# Antibody edits against a Kre9/Knh1-like domain protein

The target is a bacterial protein named yeast cell wall synthesis Kre9/Knh1-like N-terminal domain-containing protein.

Target sequence: MTIKKIALLIMLTLALQAGDSYIRIEFPNGGEVLQTGSQVRIQWRSLGANGNVAILLFKSGEQYAIIAESTPNSGAYEWKITAAMPDSGQYRLRICLLKDLRVNDFSDRDFAIKK

Starting Fv, numbered sequentially along each chain: VH: QVQLQESGPGLVKPSETLSLTCTVSGGSISTSGIFGGWIRQPPGKGLEWIGSILDIENINYNPSLKSRVTISVDTSKNQFSLKMNSMTAADTAVYYCARIMIDFGNPRSDKYSLVFDYWGQGTLVTVSS VL: QSALTQPPSVSGAPGQRVAISCTGSSAKIEDIGQIHWYQQLPRTAPKLLIYGNYKRPSGVPDRFSGSQSGTSASLVITGLQPEDEADYFCQSFDNSTGVVVFGTGTKVTVL

Modelled complex:
């Protein structure tokens, strides 16, 4: 095995590891209408993302609240939406891996929270 | 109200280790994680970041201090701590703990920043023989 | 390794506008990223004043504003008041290293 083939294999292995790590939000991921005061199950899938995640709430393009500061990456989180949550159709989530914040996902479209 | 309070000795002898603890209270019932950092200010001078913790596997230190600083967390007590070895007179400063908010900025940004949104009152540490 | 440079002091009369710049020293970096600002009243801890270049936390008066042009950031105080006499620090964060840098600090004096 030549030195060039070994270097190519090392680079391919590094690229595969980087391409394998992801988080993908499944719900809410856009178009949903949720109610204040209700409890919903946030759901996501992941690969190569062992550890704890944070779950962040965005409103109108700005970071608005922290849903979870640190929770196991189990693929689900029970979110109790406060009754005081402002009515809006412009909410999104971000879920990020705390040990490597570059591994994250932002929900694909806006969802609504209303009374 | 989130509140932070530093605790530890105000006087340290040269070459000894400083040990400080930050207790976080008054926030929402925590989810067992604490985002925190340590910043110091020598008398009459500016702010110097010491280090930050976002997770047990995500701790970052000021490169100039890294060889002698350790930051740790005790989630059962809502505390995070600073140890700094080999103290000298140049390390005399007010030491602050602060809570970190992660700011991703715009939704399309791949970049994030750390913001110190709540600070303790600070504790003066004097290094003197 | 460059600190963020600020003027050592600025001054103004009550009601006037003052501006504080924040730039990378010898900067090869023309975009200094998201900048946060802290106010430190005499003998007190710093307090968050502006984050993400322009965002104002709840309770910060709207006479404080921030902006960034890509080569520097600016904190502006309009309608200057005696209680604004304090030290002001900018702060950046390097995504690649996880390093936080504070600016050199600016003393605002109200005449």
């Amino acid at each position: 095995m030549t030195i060039k083939k070994i270097a190519l294999l090392i680079m391919l292995t590094l690229a595969l590891q980087a391409g394998d790590s992801y988080i993908r939000i499944e719900f809410p991921n856009g178009g949903e209408v949720l109610q204040t005061g209700s409890q919903v199950r946030i759901q996501w899938r992941s690969l190569g993302a062992n550890g704890n995640v944070a779950i962040l709430l965005f409103k109108s393009g700005e970071q608005y609240a922290i849903i979870a500061e640190s929770t196991p990456n189990s693929g689900a989180y029970e979110w109790k939406i406060t009754a005081a949550m402002p009515d809006s159709g412009q909410y999104r989530l971000r879920i990020c891996l705390l040990k490597d914040l570059r591994v994250n996902d932002f929900s694909d479209r806006d969802f609504a929270i209303k009374k | 109200q989130v509140q932070l309070q530093e605790s530890g000795p105000g006087l340290v002898k040269p070459s000894e280790t400083l040990s400080l603890t930050c207790t976080v209270s008054g926030g929402s019932i925590s989810t067992s994680g604490i985002f925190g950092g340590w910043i110091r200010q020598p008398p009459g001078k500016g702010l110097e970041w010491i280090g930050s913790i976002l997770d047990i596997e995500n701790i970052n230190y000021n490169p100039s201090l890294k060889s002698r600083v350790t930051i740790s967390v005790d989630t059962s007590k809502n505390q995070f701590s600073l140890k700094m070895n080999s103290m000298t007179a140049a390390d005399t400063a007010v030491y602050y703990c602060a809570r970190i908010m992660i700011d991703f900025g715009n939704p399309r940004s791949d970049k994030y920043s750390l913001v110190f949104d709540y600070w303790g009152q600070g504790t003066l540490v004097t290094v003197s023989s | 390794q460059s600190a963020l440079t600020q003027p050592p002091s600025v001054s103004g009369a009550p009601g006037q506008r003052v501006a504080i710049s924040c730039t990378g020293s010898s900067a090869k970096i023309e975009d200094i990223g998201q900048i946060h600002w802290y106010q430190q009243l005499p003998r007190t801890a710093p307090k968050l004043l502006i984050y993400g270049n322009y965002k104002r936390p709840s309770g910060v008066p709207d006479r404080f504003s921030g902006s960034q042009s890509g080569t520097s950031a600016s904190l502006v105080i309009t309608g200057l008041q005696p209680e604004d006499e304090a030290d002001y620090f900018c702060q950046s964060f390097d995504n690649s290293t996880g390093v936080v840098v504070f600016g050199t600090g600016t003393k605002v004096t109200v005449l």

All structures and binding outcomes here are computational predictions, not laboratory measurements.

## Step 1

The starting design, the first reference, receives three heavy-chain edits: F to Y at position 35, F to L at 104 and Y to R at 112. F35 contacts target E69 and L98, F104 meets target L56, R94 and C96, and Y112 rests on target L101. The combination is a large predicted loss for binding. No reliable pose emerges, so contacts cannot single out a cause.

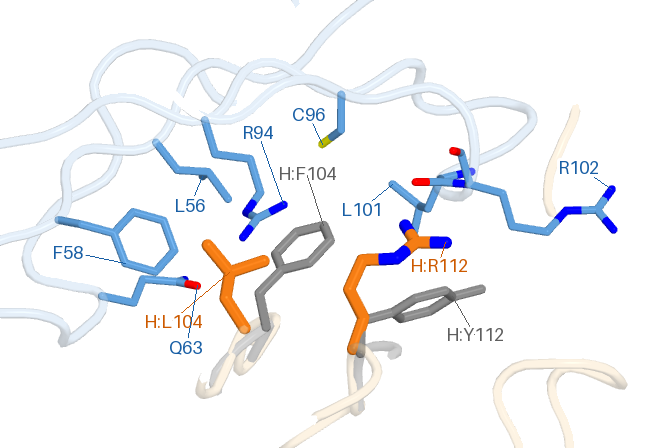
Heavy-chain F to L at 104 and Y to R at 112, overlaid on the reference pose near target L56, R94, C96 and L101 (old side chains gray, new orange, target blue). Dashes in these pictures mark polar contacts in a single prediction; some don't hold up in repeat predictions, and the text doesn't count them.

## Step 2

The edit is G to V at heavy-chain position 105, where glycine grazes target F58 and G61. The variant is predicted to bind about as strongly as the reference. Valine finds no stable partner. Heavy-chain N106 gains a backbone hydrogen bond to target R94 while heavy-chain P107 leaves target G61, possibly an even trade.

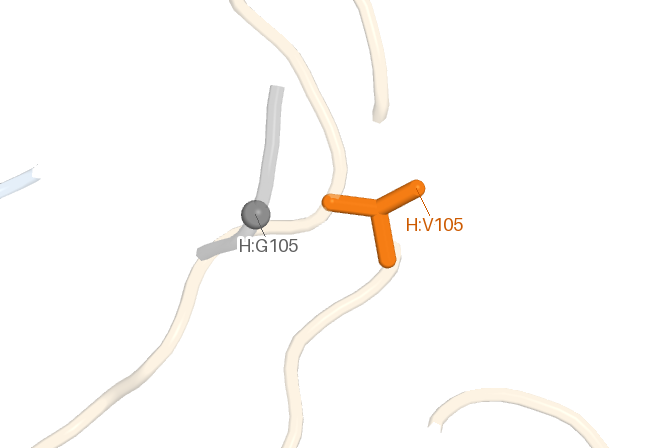
Heavy-chain G to V at 105, with no target residue near enough to draw.

## Step 3

The heavy-chain edits are T to L at position 31, P to W at 107 and Y to I at 112. T31 skims target E69, Y112 contacts target L101, and P107 lies against target G61 and F106, its backbone hydrogen-bonded to target R94. Little effect on affinity is expected. These contacts persist, and W107 adds a backbone hydrogen bond with target G61, suggesting that these sites accept other hydrophobic shapes.

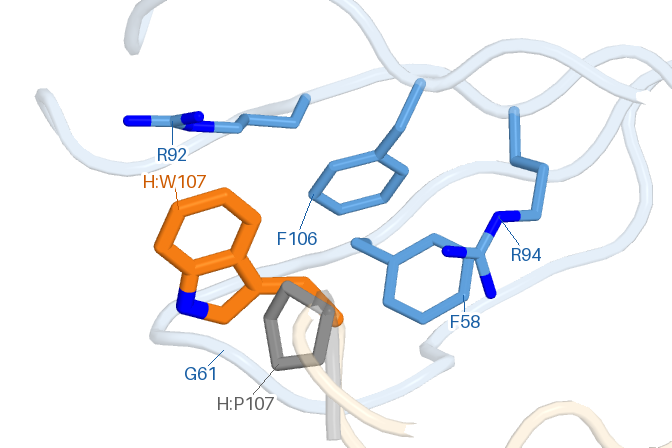
Heavy-chain P to W at 107, with target G61, R94 and F106.

## Step 4

The edit is S to Q at heavy-chain position 32, in CDR-H1, where serine brushes target S70. It is predicted to leave the binder about equally potent at binding. Glutamine makes no lasting contact, so its extra reach apparently goes unused.

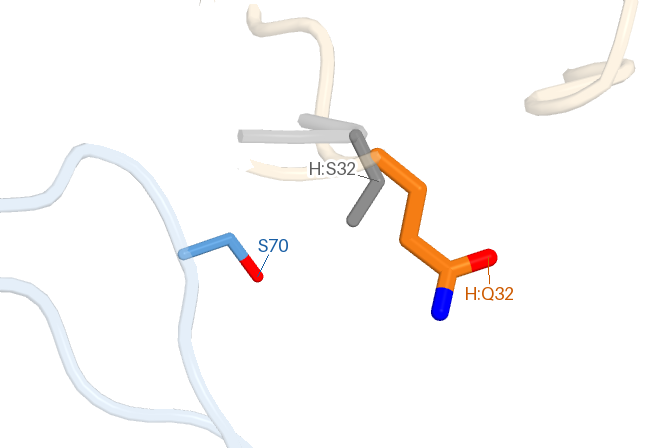
Heavy-chain S to Q at 32, with target S70.

## Step 5

The edit is D to H at heavy-chain position 55, in CDR-H2, where aspartate rests on target L98. The prediction classes it as affinity-reducing. Histidine keeps that contact, and heavy-chain E57 gains a salt bridge to target K99, so the contacts do not explain the loss.

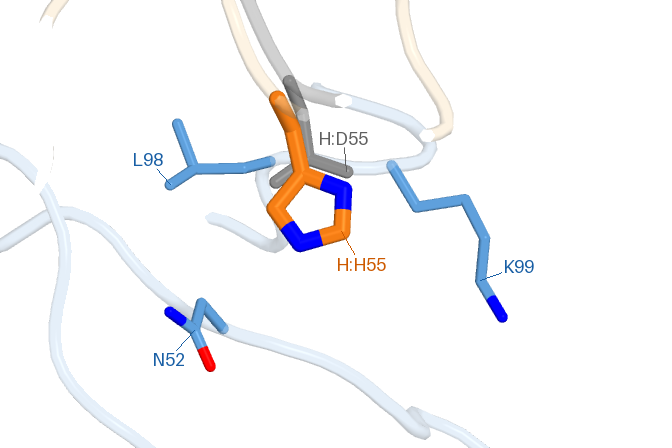
Heavy-chain D to H at 55, with target N52, L98 and K99.

## Step 6

The edit is E to Y at heavy-chain position 57, where glutamate lies against target K99. With this edit, modelled affinity is roughly preserved. Tyrosine also contacts the lysine, suggesting that a negative charge is dispensable here.

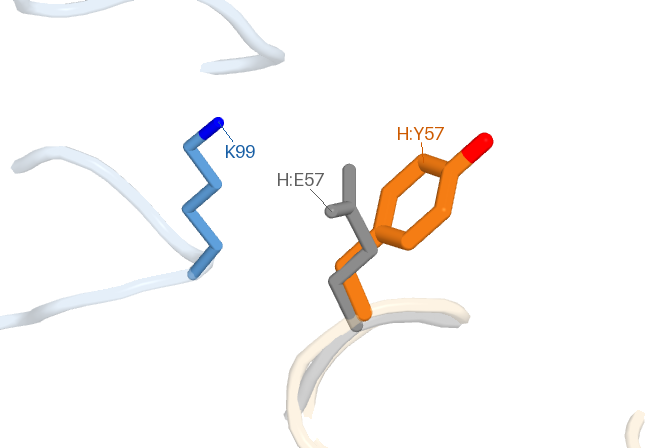
Heavy-chain E to Y at 57, with target K99.

## Step 7

The edit is D to Y at heavy-chain position 103, in CDR-H3, where aspartate scarcely reaches target Q63. It is a large predicted gain for binding, and the variant becomes the reference. Tyrosine packs against Q63, a strand residue. The ring probably covers the glutamine better, and removing a charge may lower the cost of shedding water.

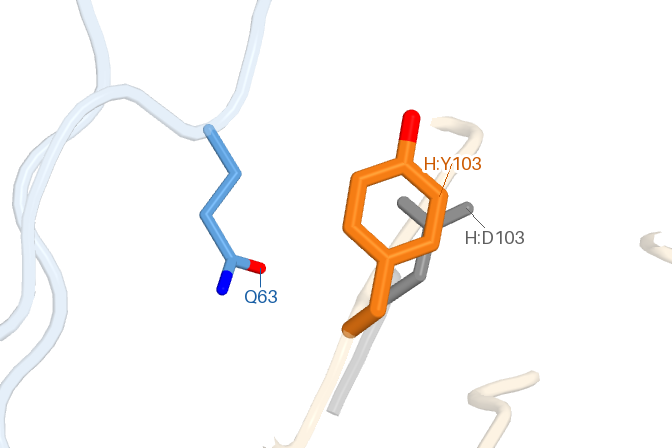
Heavy-chain D to Y at 103, with target Q63.

## Step 8

The edit is F to G at heavy-chain position 104. Phenylalanine covers target L56, F58, R94 and C96, and its backbone hydrogen-bonds to target Q63. The variant is predicted to bind far less strongly than the reference. Glycine makes backbone hydrogen bonds to Q63 and R94, while heavy-chain P107 loses its bond to R94. Despite new packing elsewhere, uncovering this largely nonpolar strand surface is probably costly.

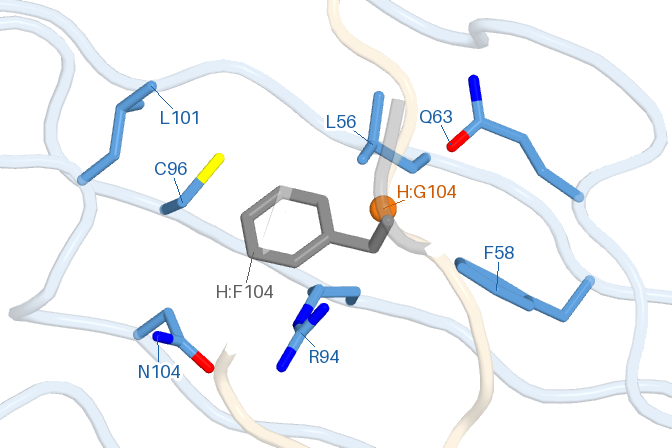
Heavy-chain F to G at 104, with target L56, F58, R94 and C96.

## Step 9

The edit is Y to H at heavy-chain position 103, where tyrosine rests on target Q63. No appreciable effect on affinity is expected, and tyrosine is retained. Histidine also packs against Q63, suggesting that either ring serves better than aspartate.

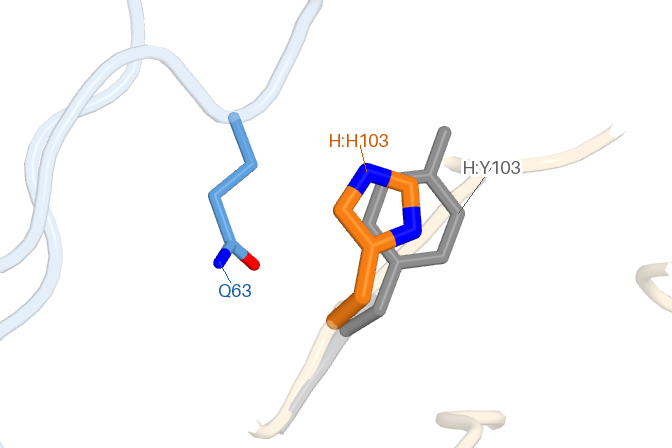
Heavy-chain Y to H at 103, with target Q63.

## Step 10

The edit is I to S at heavy-chain position 102. Isoleucine contacts target L101, and its backbone hydrogen-bonds to target Q63. The edit is predicted to render the binder much less potent at binding. Serine keeps the hydrogen bond but loses the packing, probably being too small and polar for the target leucine.

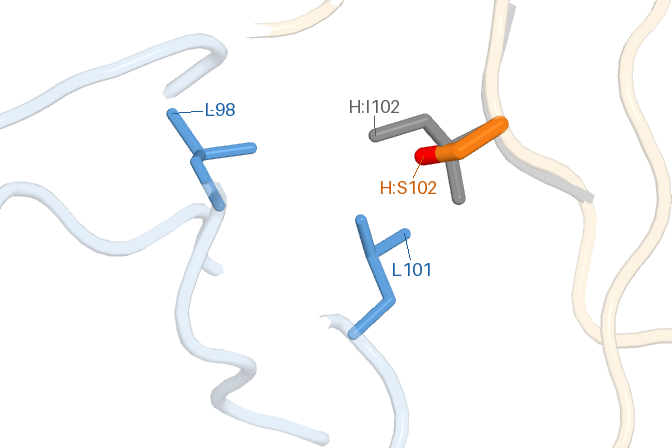
Heavy-chain I to S at 102, with target L98 and L101.

## Step 11

The heavy-chain edits are E to Y at position 57, P to D at 107 and D to N at 110. E57 contacts target K99, P107 engages target F58, G61, R94 and F106, and D110 hydrogen-bonds to target N104. The set is computed to be about affinity-neutral. Y57 keeps its contact, while D107 and N110 only graze the target. New packing by heavy-chain N106 on target E62 and heavy-chain R108 on target F106 may compensate.

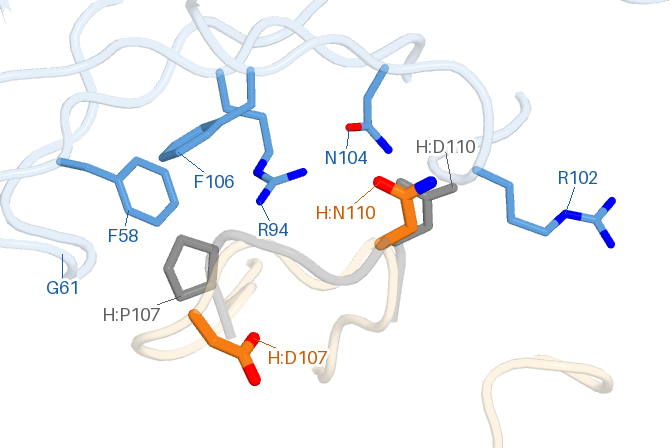
Heavy-chain P to D at 107 and D to N at 110, with target G61, R94, N104 and F106.

## Step 12

The edit is S to D at heavy-chain position 32, where serine lightly touches target S70. Predicted affinity holds about steady. Aspartate only skims target loop residues S70 and T71, probably too loosely to matter.

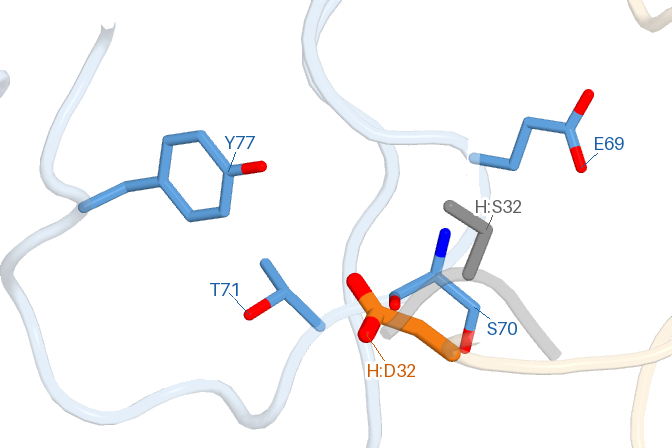
Heavy-chain S to D at 32, with target S70 and T71.

## Step 13

The heavy-chain edits are F to L at position 35, I to L at 102 and P to I at 107. F35 contacts target E69 and L98, I102 engages target Q63 and L101, and P107 meets target F58, G61, R94 and F106. Together they are a predicted gain for binding, and all three enter the reference.

L35 retains only target L98, and L102 keeps both partners. I107 packs against target G61, R92 and F106 and forms a backbone hydrogen bond with G61, plausibly through the amide hydrogen that proline lacks. Heavy-chain S32 gains packing on target P72, and heavy-chain G105 pairs with the backbone of target Q63. The overall fit may be closer, but no edit can be credited alone.

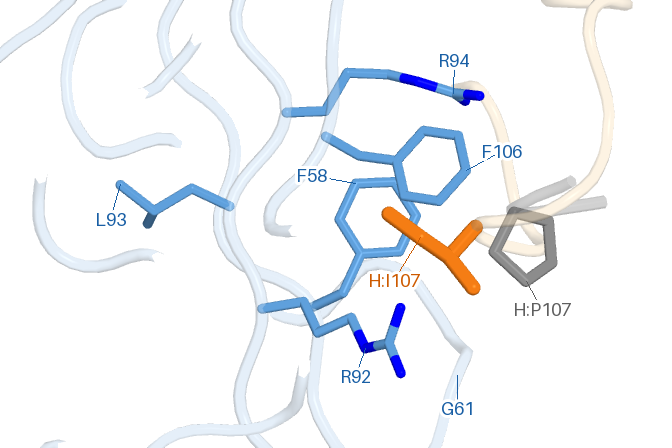
Heavy-chain P to I at 107, with target G61, R92 and F106.

## Step 14

The heavy-chain edits are L to Q at position 102, G to R at 105 and Y to I at 112. L102 and Y112 contact target L101, while the L102 and G105 backbones hydrogen-bond to target Q63. The variant is modelled as binding far more weakly than the reference. Q102 keeps only its hydrogen bond, R105 loses its bond and merely brushes target E62, and I112 still meets target L101. Polarity at 102 is a plausible cause, as in step 10, though arginine may contribute.

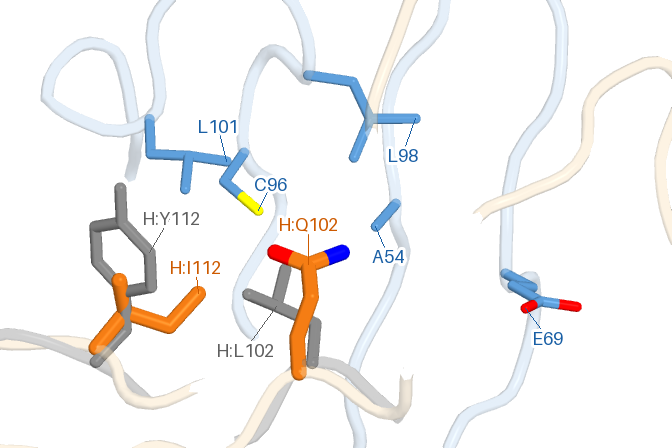
Heavy-chain L to Q at 102 and Y to I at 112, with target L98 and L101.

## Step 15

The heavy-chain edits are N to E at position 58, L to W at 102 and I to V at 107. N58 hydrogen-bonds to the target L98 backbone and contacts target K99. L102 engages target Q63 and L101, and I107 meets target G61, R92 and F106. The expected effect on affinity is strongly detrimental. No dependable pose is obtained, so crowding by tryptophan or loss of asparagine's hydrogen-bond donor remains conjecture.

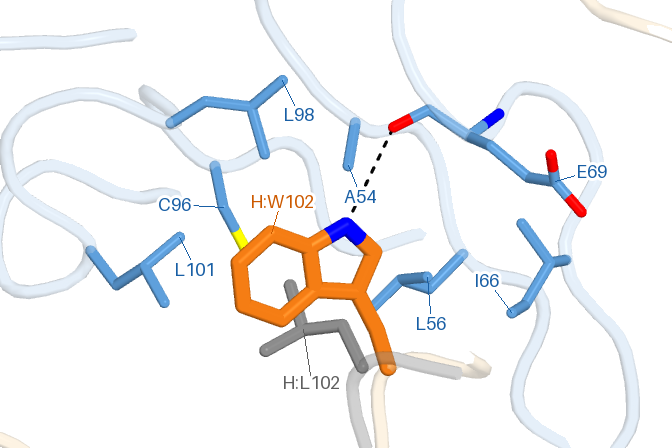
Heavy-chain L to W at 102, with target L56, I66, L98 and L101.

## Step 16

The heavy-chain edits are S to H at position 30, I to L at 107 and R to M at 108. S30 hydrogen-bonds to the target S70 backbone, I107 contacts target G61, R92 and F106, and R108 has no stable partner. Predicted binding potency stays near that of the reference. H30 and M108 make no lasting contact, while L107 keeps isoleucine's contacts and adds target F58. The lost hydrogen bond may be minor or offset.

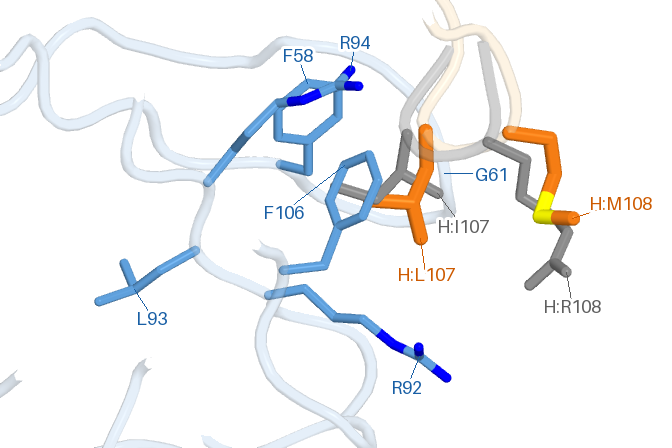
Heavy-chain I to L at 107 and R to M at 108, with target F58, G61, R92 and F106.

## Step 17

The heavy-chain edits are S to H at position 32, L to G at 102 and N to S at 106. S32 hydrogen-bonds to target N52 and S70 and rests on target P72. L102 engages target Q63 and L101, and N106 grazes target F58 and G61. The prediction classes the set as strongly affinity-reducing. H32 keeps only its packing and a backbone bond to N52, S106 remains peripheral, and G102 loses target L101. That lost packing again seems a likely contributor, although it is not isolated.

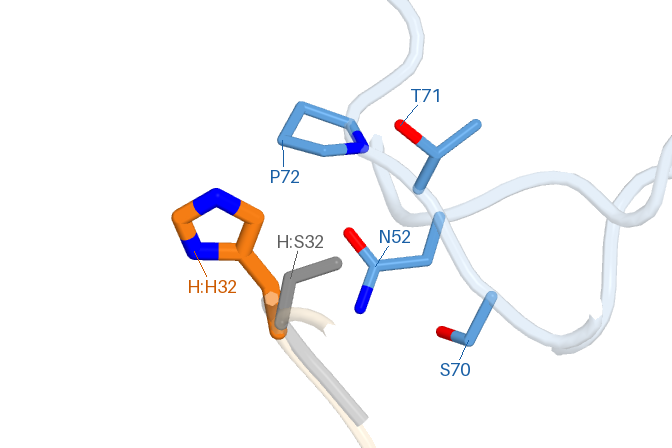
Heavy-chain S to H at 32, with target N52, S70 and P72.

## Final design and target preferences

The best design comes from step 13 and is predicted to bind far better than the start. It carries heavy-chain L35, L102, Y103 and I107.

Final sequence: VH: QVQLQESGPGLVKPSETLSLTCTVSGGSISTSGILGGWIRQPPGKGLEWIGSILDIENINYNPSLKSRVTISVDTSKNQFSLKMNSMTAADTAVYYCARIMLYFGNIRSDKYSLVFDYWGQGTLVTVSS VL: QSALTQPPSVSGAPGQRVAISCTGSSAKIEDIGQIHWYQQLPRTAPKLLIYGNYKRPSGVPDRFSGSQSGTSASLVITGLQPEDEADYFCQSFDNSTGVVVFGTGTKVTVL

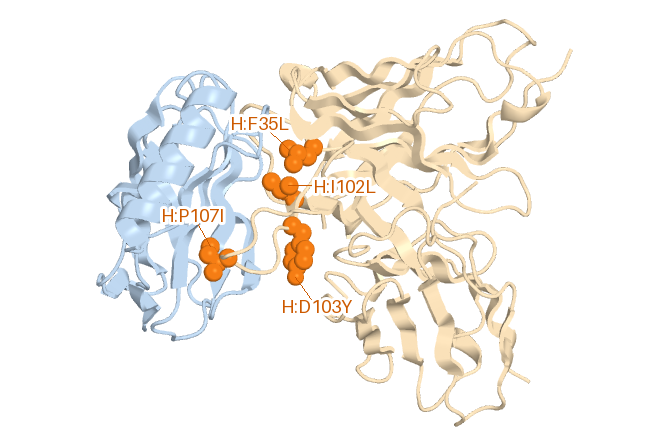
The final complex, with the target pale blue, the binder pale orange and side chains differing from the start as orange spheres.

The predictions favor an interface centered on heavy-chain CDR-H3: leucine or isoleucine at 102 against target L101, tyrosine or histidine at 103 against target Q63, and phenylalanine at 104 over target L56, R94 and C96. Backbone hydrogen bonds to target G61, Q63 and R94 support this loop. Around it, heavy-chain L35, D55, E57 and N58 contact the target L98–K99 loop, while the unedited light-chain Y54 and K55 engage target E62.

Heavy-chain positions 57 and 107 appear tolerant of substitution. The predictions argue against small or polar residues at heavy-chain 102, aspartate at 103, removal of the ring at 104 and histidine at 55.